# Substitutions in a nanobody designed against VapD

The target was the endoribonuclease VapD from Nostocales, possibly a single domain of it, and the binder was a 116-residue nanobody. All structures and outcomes here came from computational prediction, and real binding may differ.

Target sequence: MYAISFDMDIESLKQSYGDPYNNAYGEIKKVLSSHGFTRQQGSVYFGNESVNAVTCVLAVQDLSRRLPWFPVSVRDIRMLRIEENNDLLPAVQANLPNP

Starting nanobody: EVKLVESGGGLVQPGGSLRLSCAASGSTISDLEAGWYRQTPGKQRDLVADITITGKILYGDSVKGRFTISRDNTKNTVYLQMNSLKPEDTAVYYCYGFLRGRGLYWGQGTQVTVSS

The two are predicted to dock like this:
């Protein structure tokens, strides 16, 4: 499974996208969703079972093409190959200290 | 510079077989996530097969069970064995490779035609 993780430079985003700058994330979501990605948490998106490295590259290039503010505002963007995705919520709840 | 050269395309009857080759230069094939896309005129490229640097394999739904991707590191080449070919498999087949820190590279494509 592949994921895309990105980090935006907020000052660049305020200057290039404007306010409220949080709306920019909605536009990113629309583009990535059209390439088979689903937002998991924050700026981490998981690709479906048909996604490979090509899909990830093309999706990122489409972000740059459709969203002129994206190239100047993104600080970091990565493709992650994930062998296993395991839920750790049960571990957080195990042996919880009494408040 | 990474270069990818396909070979092995051609005309074949339904039910026949072909083997495509993708020879890499400018990088070792073991450093590439590599594979094959295909395209028919007027349509988007469809995934045929993908092999990761760790050897995990993904097939397109329409070719699963009939096509086999493999990698020969000593020949710096990725192969696509295509069996039980159907007219729907007619397309231009493109080899690709993804190299970490560099990006995506495409071959020129090789025509595969399945007709009686």
């Amino acid at each position: 499974m592949y994921a895309i993780s990105f980090d935006m430079d907020i000052e660049s985003l305020k200057q290039s996208y404007g306010d409220p700058y949080n709306n920019a994330y909605g536009e990113i979501k629309k583009v990535l969703s059209s390439h088979g990605f689903t937002r998991q948490q924050g700026s981490v998106y998981f690709g479906n079972e048909s996604v490979n490295a090509v899909t990830c590259v093309l999706a990122v290039q489409d972000l740059s093409r459709r969203l002129p503010w994206f190239p100047v505002s993104v600080r970091d963007i990565r493709m992650l190959r994930i062998e296993e995705n395991n839920d750790l919520l049960p571990a957080v709840q195990a042996n919880l200290p009494n408040p | 510079e990474v270069k990818l050269v396909e070979s092995g395309g051609g005309l074949v009857q339904p039910g026949g077989s072909l083997r495509l080759s993708c020879a890499a230069s400018g990088s070792t094939i073991s450093d590439l996530e590599a594979g094959w896309y295909r395209q028919t005129p007027g349509k988007q490229r469809d995934l045929v097969a993908d092999i990761t640097i760790t050897g995990k394999i993904l097939y397109g739904d329409s070719v699963k069970g009939r096509f086999t991707i493999s990698r020969d590191n000593t020949k710096n080449t990725v192969y696509l064995q295509m069996n039980s070919l159907k007219p729907e498999d007619t397309a231009v087949y493109y080899c690709y490779g993804f190299l970490r820190g560099r990006g995506l590279y495409w071959g020129q494509g090789t025509q595969v035609t399945v007709s009686s």

Numbering runs sequentially along each chain and follows no antibody scheme. The starting design sat against a target helix bearing A53, V54 and V57, together with nearby strands and loops. Nanobody F98 and L104 in CDR3 lay against this helix, while Y37, Y96 and W106 gathered around target V54. Both tyrosines also hydrogen-bonded to target N52. In CDR1, E33 hydrogen-bonded to target Y2 and the A53 backbone and formed a salt bridge with R81. In CDR2, D50 touched target N52, L58 touched target S50, and K56 paired with target E83.

Each candidate was built on, and compared with, the best design so far, called the reference. Substitutions always name nanobody residues.

Candidate 1. D31I replaced a CDR1 aspartate that had no steady contact with the target. The candidate ranked higher and became the reference. The isoleucine made no steady contact either, and the salt bridge from nanobody E33 to target R81 disappeared, so the contacts did not explain the gain.

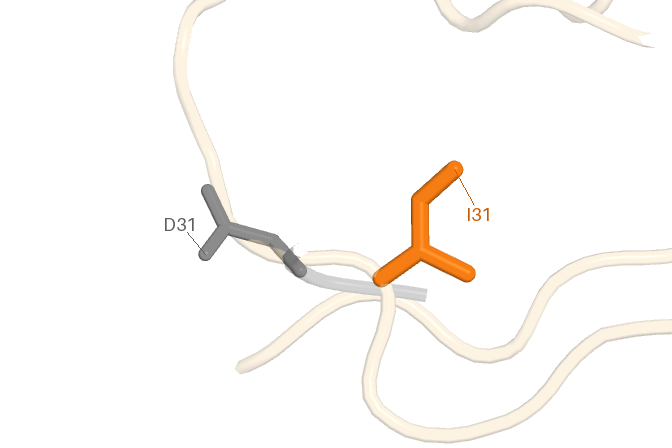
The site of D31I, with no target residue near enough to draw; close-ups show the old side chain in gray, the new one in orange and target residues in blue. Dashes in these pictures mark polar contacts in a single prediction; only those that persist from model to model count as bonds in the text.

Candidate 2. Y96N shortened a CDR3 tyrosine that hydrogen-bonded to target N52 and rested against V54. The calculation strongly disfavored it and gave no reliable binding pose. Asparagine can form hydrogen bonds, but it probably lacked both the reach and the broad ring surface that suit this spot.

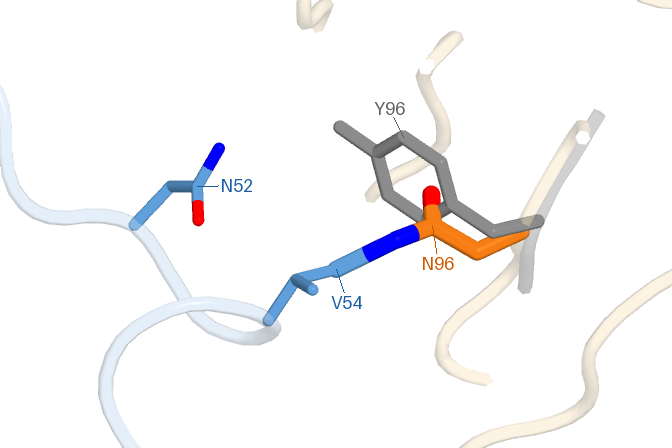
Y96N beside target N52 and V54.

Candidate 3. F98L exchanged the CDR3 ring that lay on target A53, V57 and M79 for an aliphatic side chain. This was expected to reduce affinity, and the reference stayed. Leucine kept A53 and M79 but no longer reached V57, suggesting that it filled the hydrophobic patch less completely. Nanobody L58 picked up contact with target S50, evidently without making up the loss.

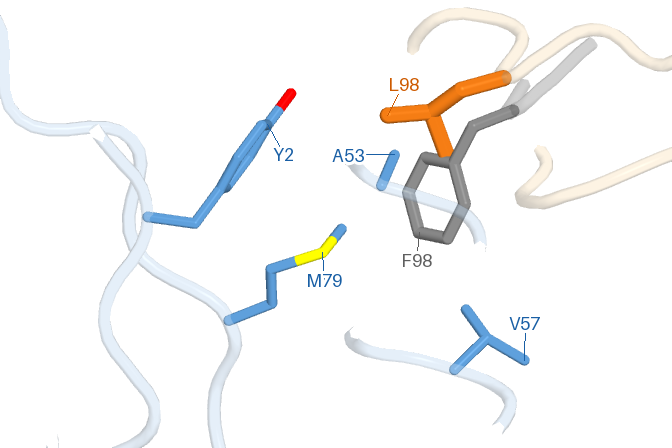
F98L with target Y2, A53, V57 and M79.

Candidate 4. Y96R put a long, positively charged side chain in place of the tyrosine touching target N52 and V54. It ranked far lower, and the nanobody could not be placed with confidence. Arginine has ample reach, so length alone seemed insufficient; a flexible, charged group is a poor substitute for a ring against valine.

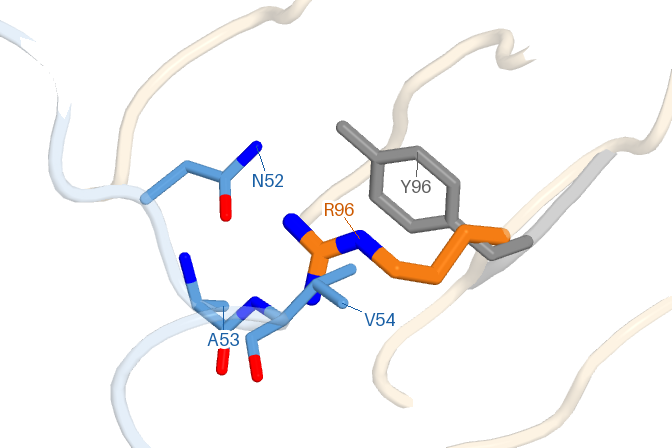
Y96R laid onto the earlier design's pose, near target N52, A53 and V54.

Candidate 5. D50L made a CDR2 position hydrophobic where the aspartate only grazed target N52. A large reduction in affinity was expected, with no trustworthy pose to inspect. Such a light contact did not readily explain the result, although leucine may have crowded the target asparagine while offering it no polar partner.

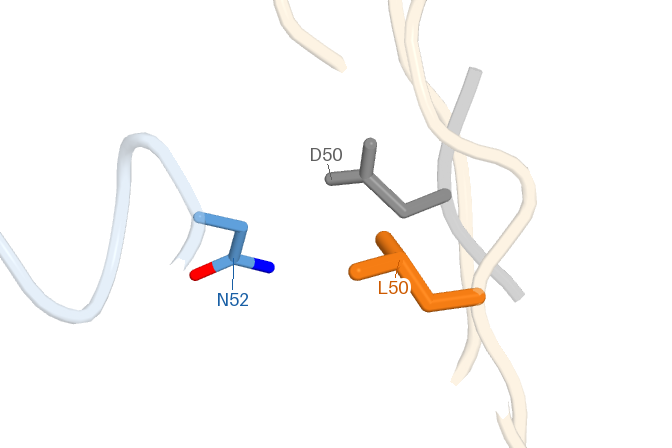
D50L next to target N52.

Candidate 6. F98V placed a small, branched residue where phenylalanine covered target A53, V57 and M79. This candidate was heavily disfavored by the calculation and had no dependable pose. Valine is shorter still than leucine and presumably left more of the patch uncovered.

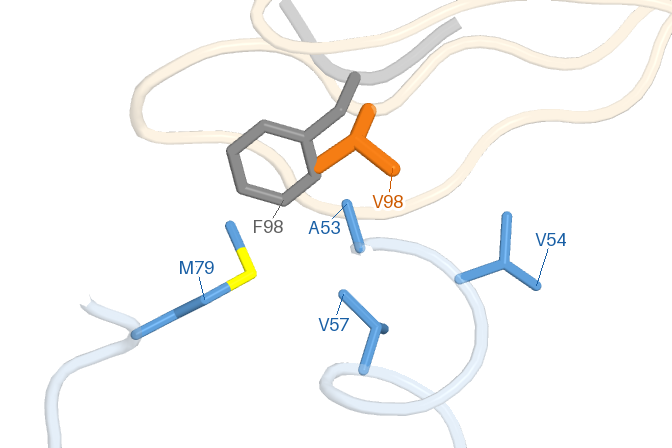
F98V among target A53, V54, V57 and M79.

Candidate 7. F98I tried an isomer of leucine in place of the same ring over target A53, V57 and M79. It ranked far below the reference, and its binding pose was uncertain. Isoleucine, like valine, branches right beside the backbone. Since both fared worse than leucine, shape probably mattered as well as volume.

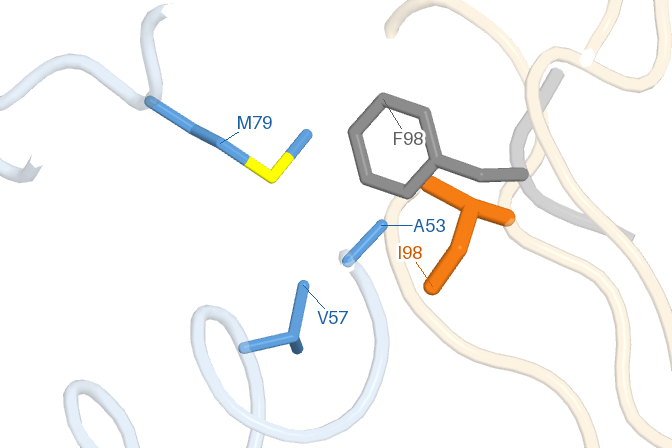
F98I facing target A53, V57 and M79.

Candidate 8. E33D+L104E shortened the glutamate that hydrogen-bonded to target Y2 and the A53 backbone, and put a charge in place of the leucine resting on target V54 and V57. The pair was expected to reduce affinity sharply, and no credible pose emerged. Aspartate may have fallen short of its partners, or glutamate may have been costly to bury against valines. The two effects could not be separated.

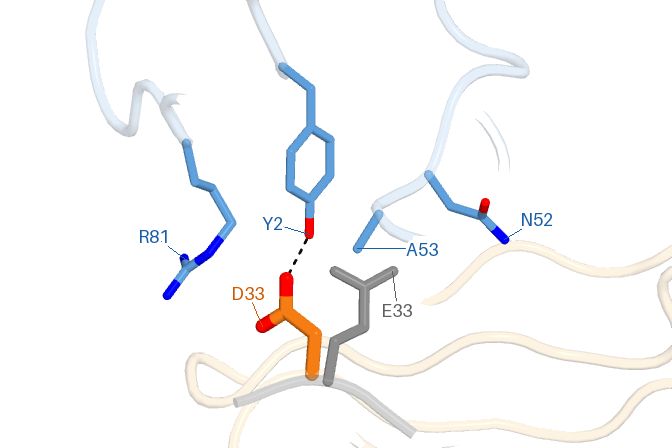
The E33D substitution with target Y2, N52, A53 and R81.

Candidate 9. F98W enlarged the aromatic ring contacting target A53, V57 and M79. The calculation disfavored it by a wide margin and could not settle on a pose. The indole was probably too bulky. With smaller and larger residues both losing ground, the space appeared closely matched to phenylalanine.

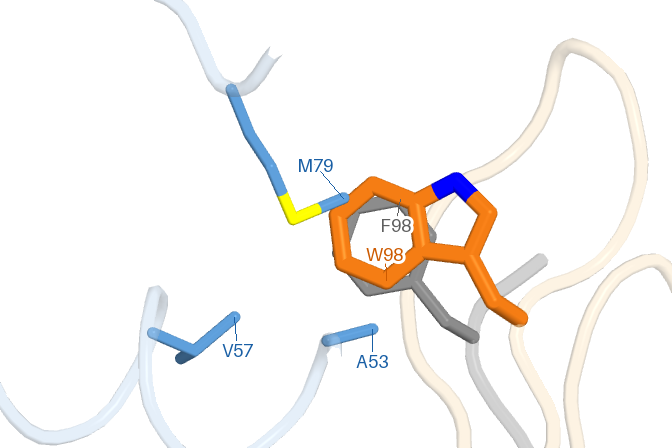
F98W against target A53, V57 and M79.

Candidate 10. T54D+L99V changed a CDR2 threonine and a CDR3 leucine, neither in steady contact with the target. Together they were expected to enhance affinity, and both passed into the new reference. Nanobody D54 formed a salt bridge with target R81, and nanobody D50 settled against target N52, while V99 stayed clear of the target. The charge pair was a plausible source of the gain, but neither substitution was tested alone.

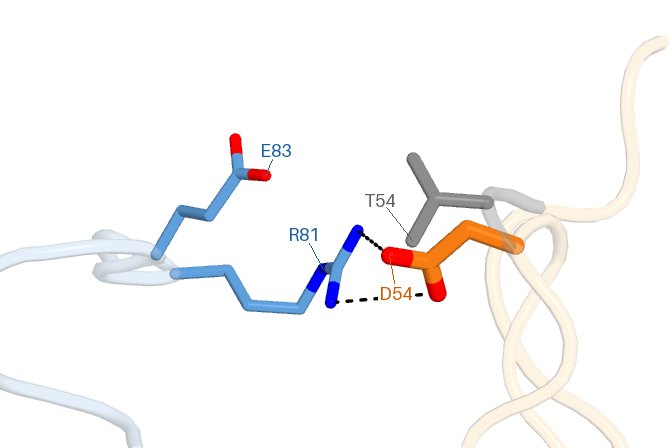
The T54D substitution near target R81 and E83.

Candidate 11. L104V trimmed the CDR3 leucine lying on target V54 and V57. The candidate ranked much lower. Valine still touched both residues, but nanobody K56 now sat close to the likewise positive target R81. Looser packing or that repulsion may have contributed, though the contacts only partly explained so large a drop.

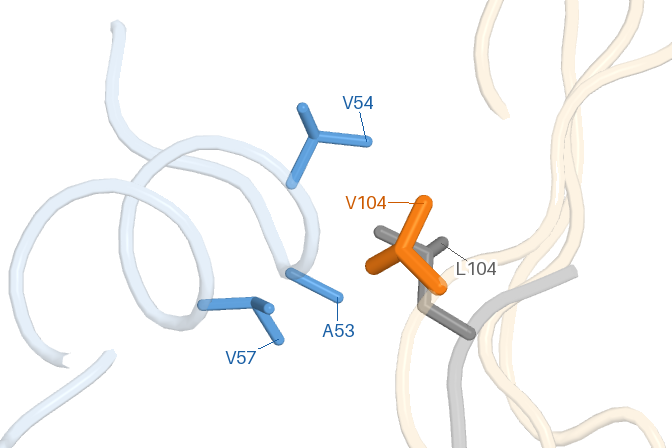
L104V with target A53, V54 and V57.

Candidate 12. Y96M substituted a flexible, nonpolar chain for the tyrosine, which in this reference packed against target V54 without its earlier hydrogen bond. The calculation came out strongly against it, leaving the pose unresolved. Polar, charged and hydrophobic replacements had now all fared badly, which pointed to the ring's size and flat shape as the likely requirement.

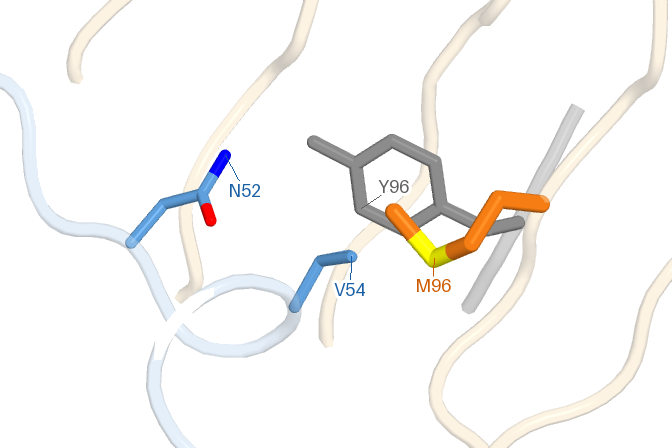
Y96M beside target N52 and V54.

Candidate 13. L58Q introduced an amide at a CDR2 position where leucine just brushed target E49 and S50. Favored by the calculation, it took over as the reference. Glutamine lay against target S50 and hydrogen-bonded to its backbone, and nanobody E33 gained contact with target N52. The loop's backbone apparently offered a polar partner that leucine could not use.

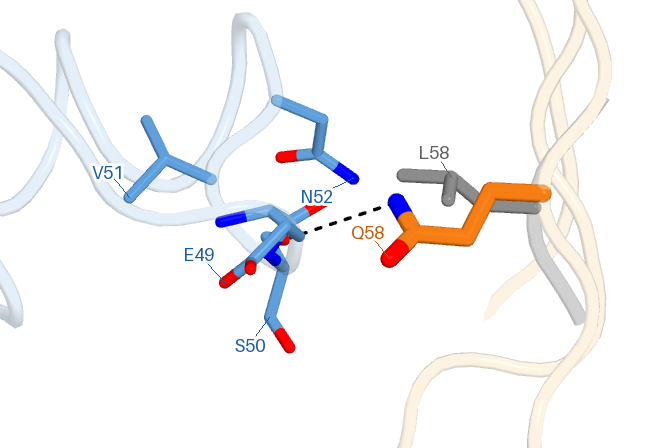
L58Q along target E49, S50, V51 and N52.

Candidate 14. S30R added a positive charge in CDR1, replacing a serine with no lasting target contact. The ranking was essentially unchanged, and the substitution was not kept. Arginine found no steady partner on the target either, consistent with a position outside the interface.

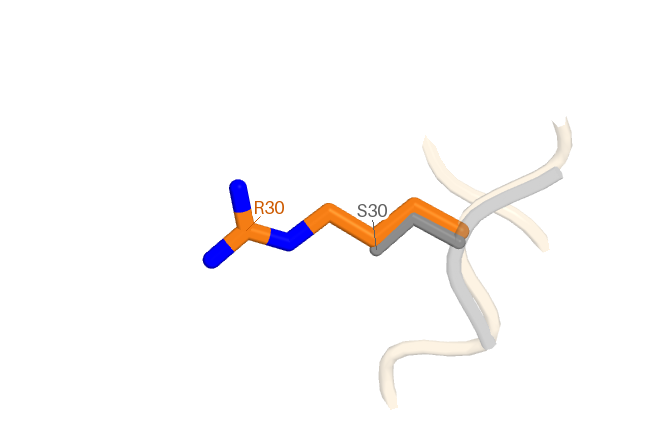
The site of S30R, with no target residue close enough to draw.

Candidate 15. E33L removed the carboxylate from a residue that touched target Y2, N52 and A53 and hydrogen-bonded to Y2 and the A53 backbone. Affinity was expected to fall steeply, and no convincing pose was found. Leucine's side chain cannot accept hydrogen bonds, so the target's polar groups were probably left unsatisfied.

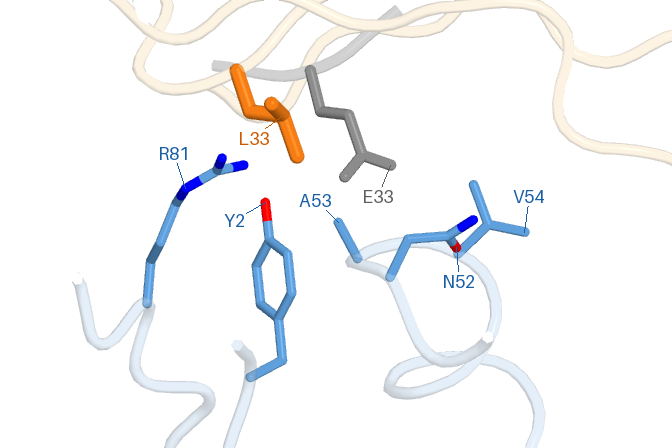
E33L surrounded by target Y2, N52, A53, V54 and R81.

Candidate 16. Q58I returned a hydrophobic residue to the position where glutamine packed on target S50 and bonded to its backbone. It ranked far lower than the reference. Isoleucine lost the hydrogen bond and only skimmed target E49 and V51. Glutamine's advantage over both leucine and isoleucine supported a preference for a polar group here.

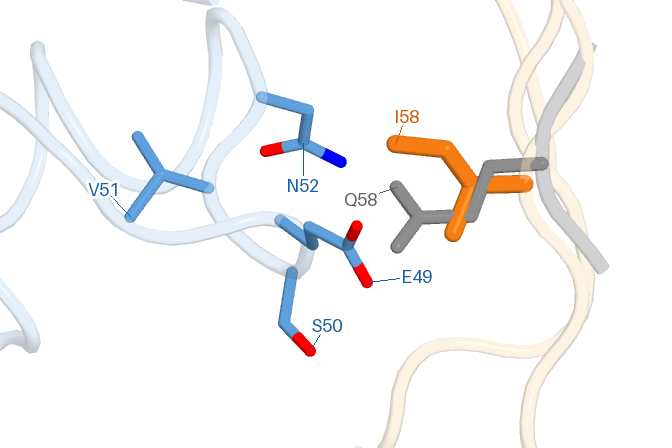
Q58I along target E49, S50, V51 and N52.

Candidate 17. A34M+I57T altered residues in CDR1 and CDR2 that made no consistent contact with the target. The calculation rated the pair about level with the reference, which was retained. Neither new side chain engaged the target, which probably accounted for the neutral result.

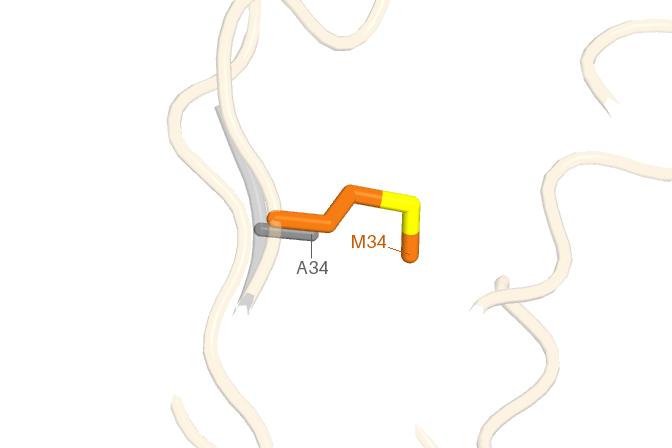
The site of A34M, with no target residue within drawing range.

The best design overall was candidate 13, carrying D31I+T54D+L58Q+L99V. It ranked far higher than the starting design, and its interface was predicted with confidence.

Final nanobody: EVKLVESGGGLVQPGGSLRLSCAASGSTISILEAGWYRQTPGKQRDLVADITIDGKIQYGDSVKGRFTISRDNTKNTVYLQMNSLKPEDTAVYYCYGFVRGRGLYWGQGTQVTVSS

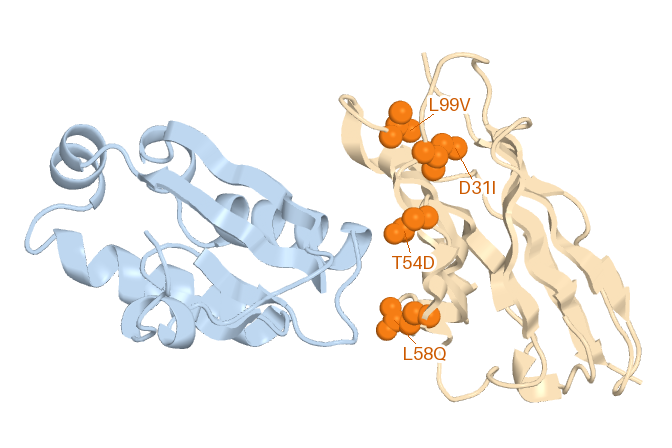
The final complex, with the target in pale blue, the nanobody in pale orange and side chains that differ from the start as orange spheres.

For this target, the predictions favored closely fitted hydrophobic side chains over the helix: nanobody F98 on target A53, V57 and M79, L104 on target V54 and V57, and Y96 on target V54. Framework residues Y37 and W106 also packed against target V54 but were never varied.

Around that core, the predictions favored polar partners. Nanobody E33 bonded to target Y2 and the A53 backbone, Y37 and D50 to target N52, and Q58 to the backbone of target S50. Nanobody D54 paired with target R81, which nanobody T52 also touched. That aspartate lay near the like-charged target E83, however, and its benefit was seen only together with L99V.

The changes to avoid, by these predictions, were removing the ring at nanobody position 96, shrinking or enlarging F98, shortening L104, and placing aliphatic side chains at positions 33, 50 or 58.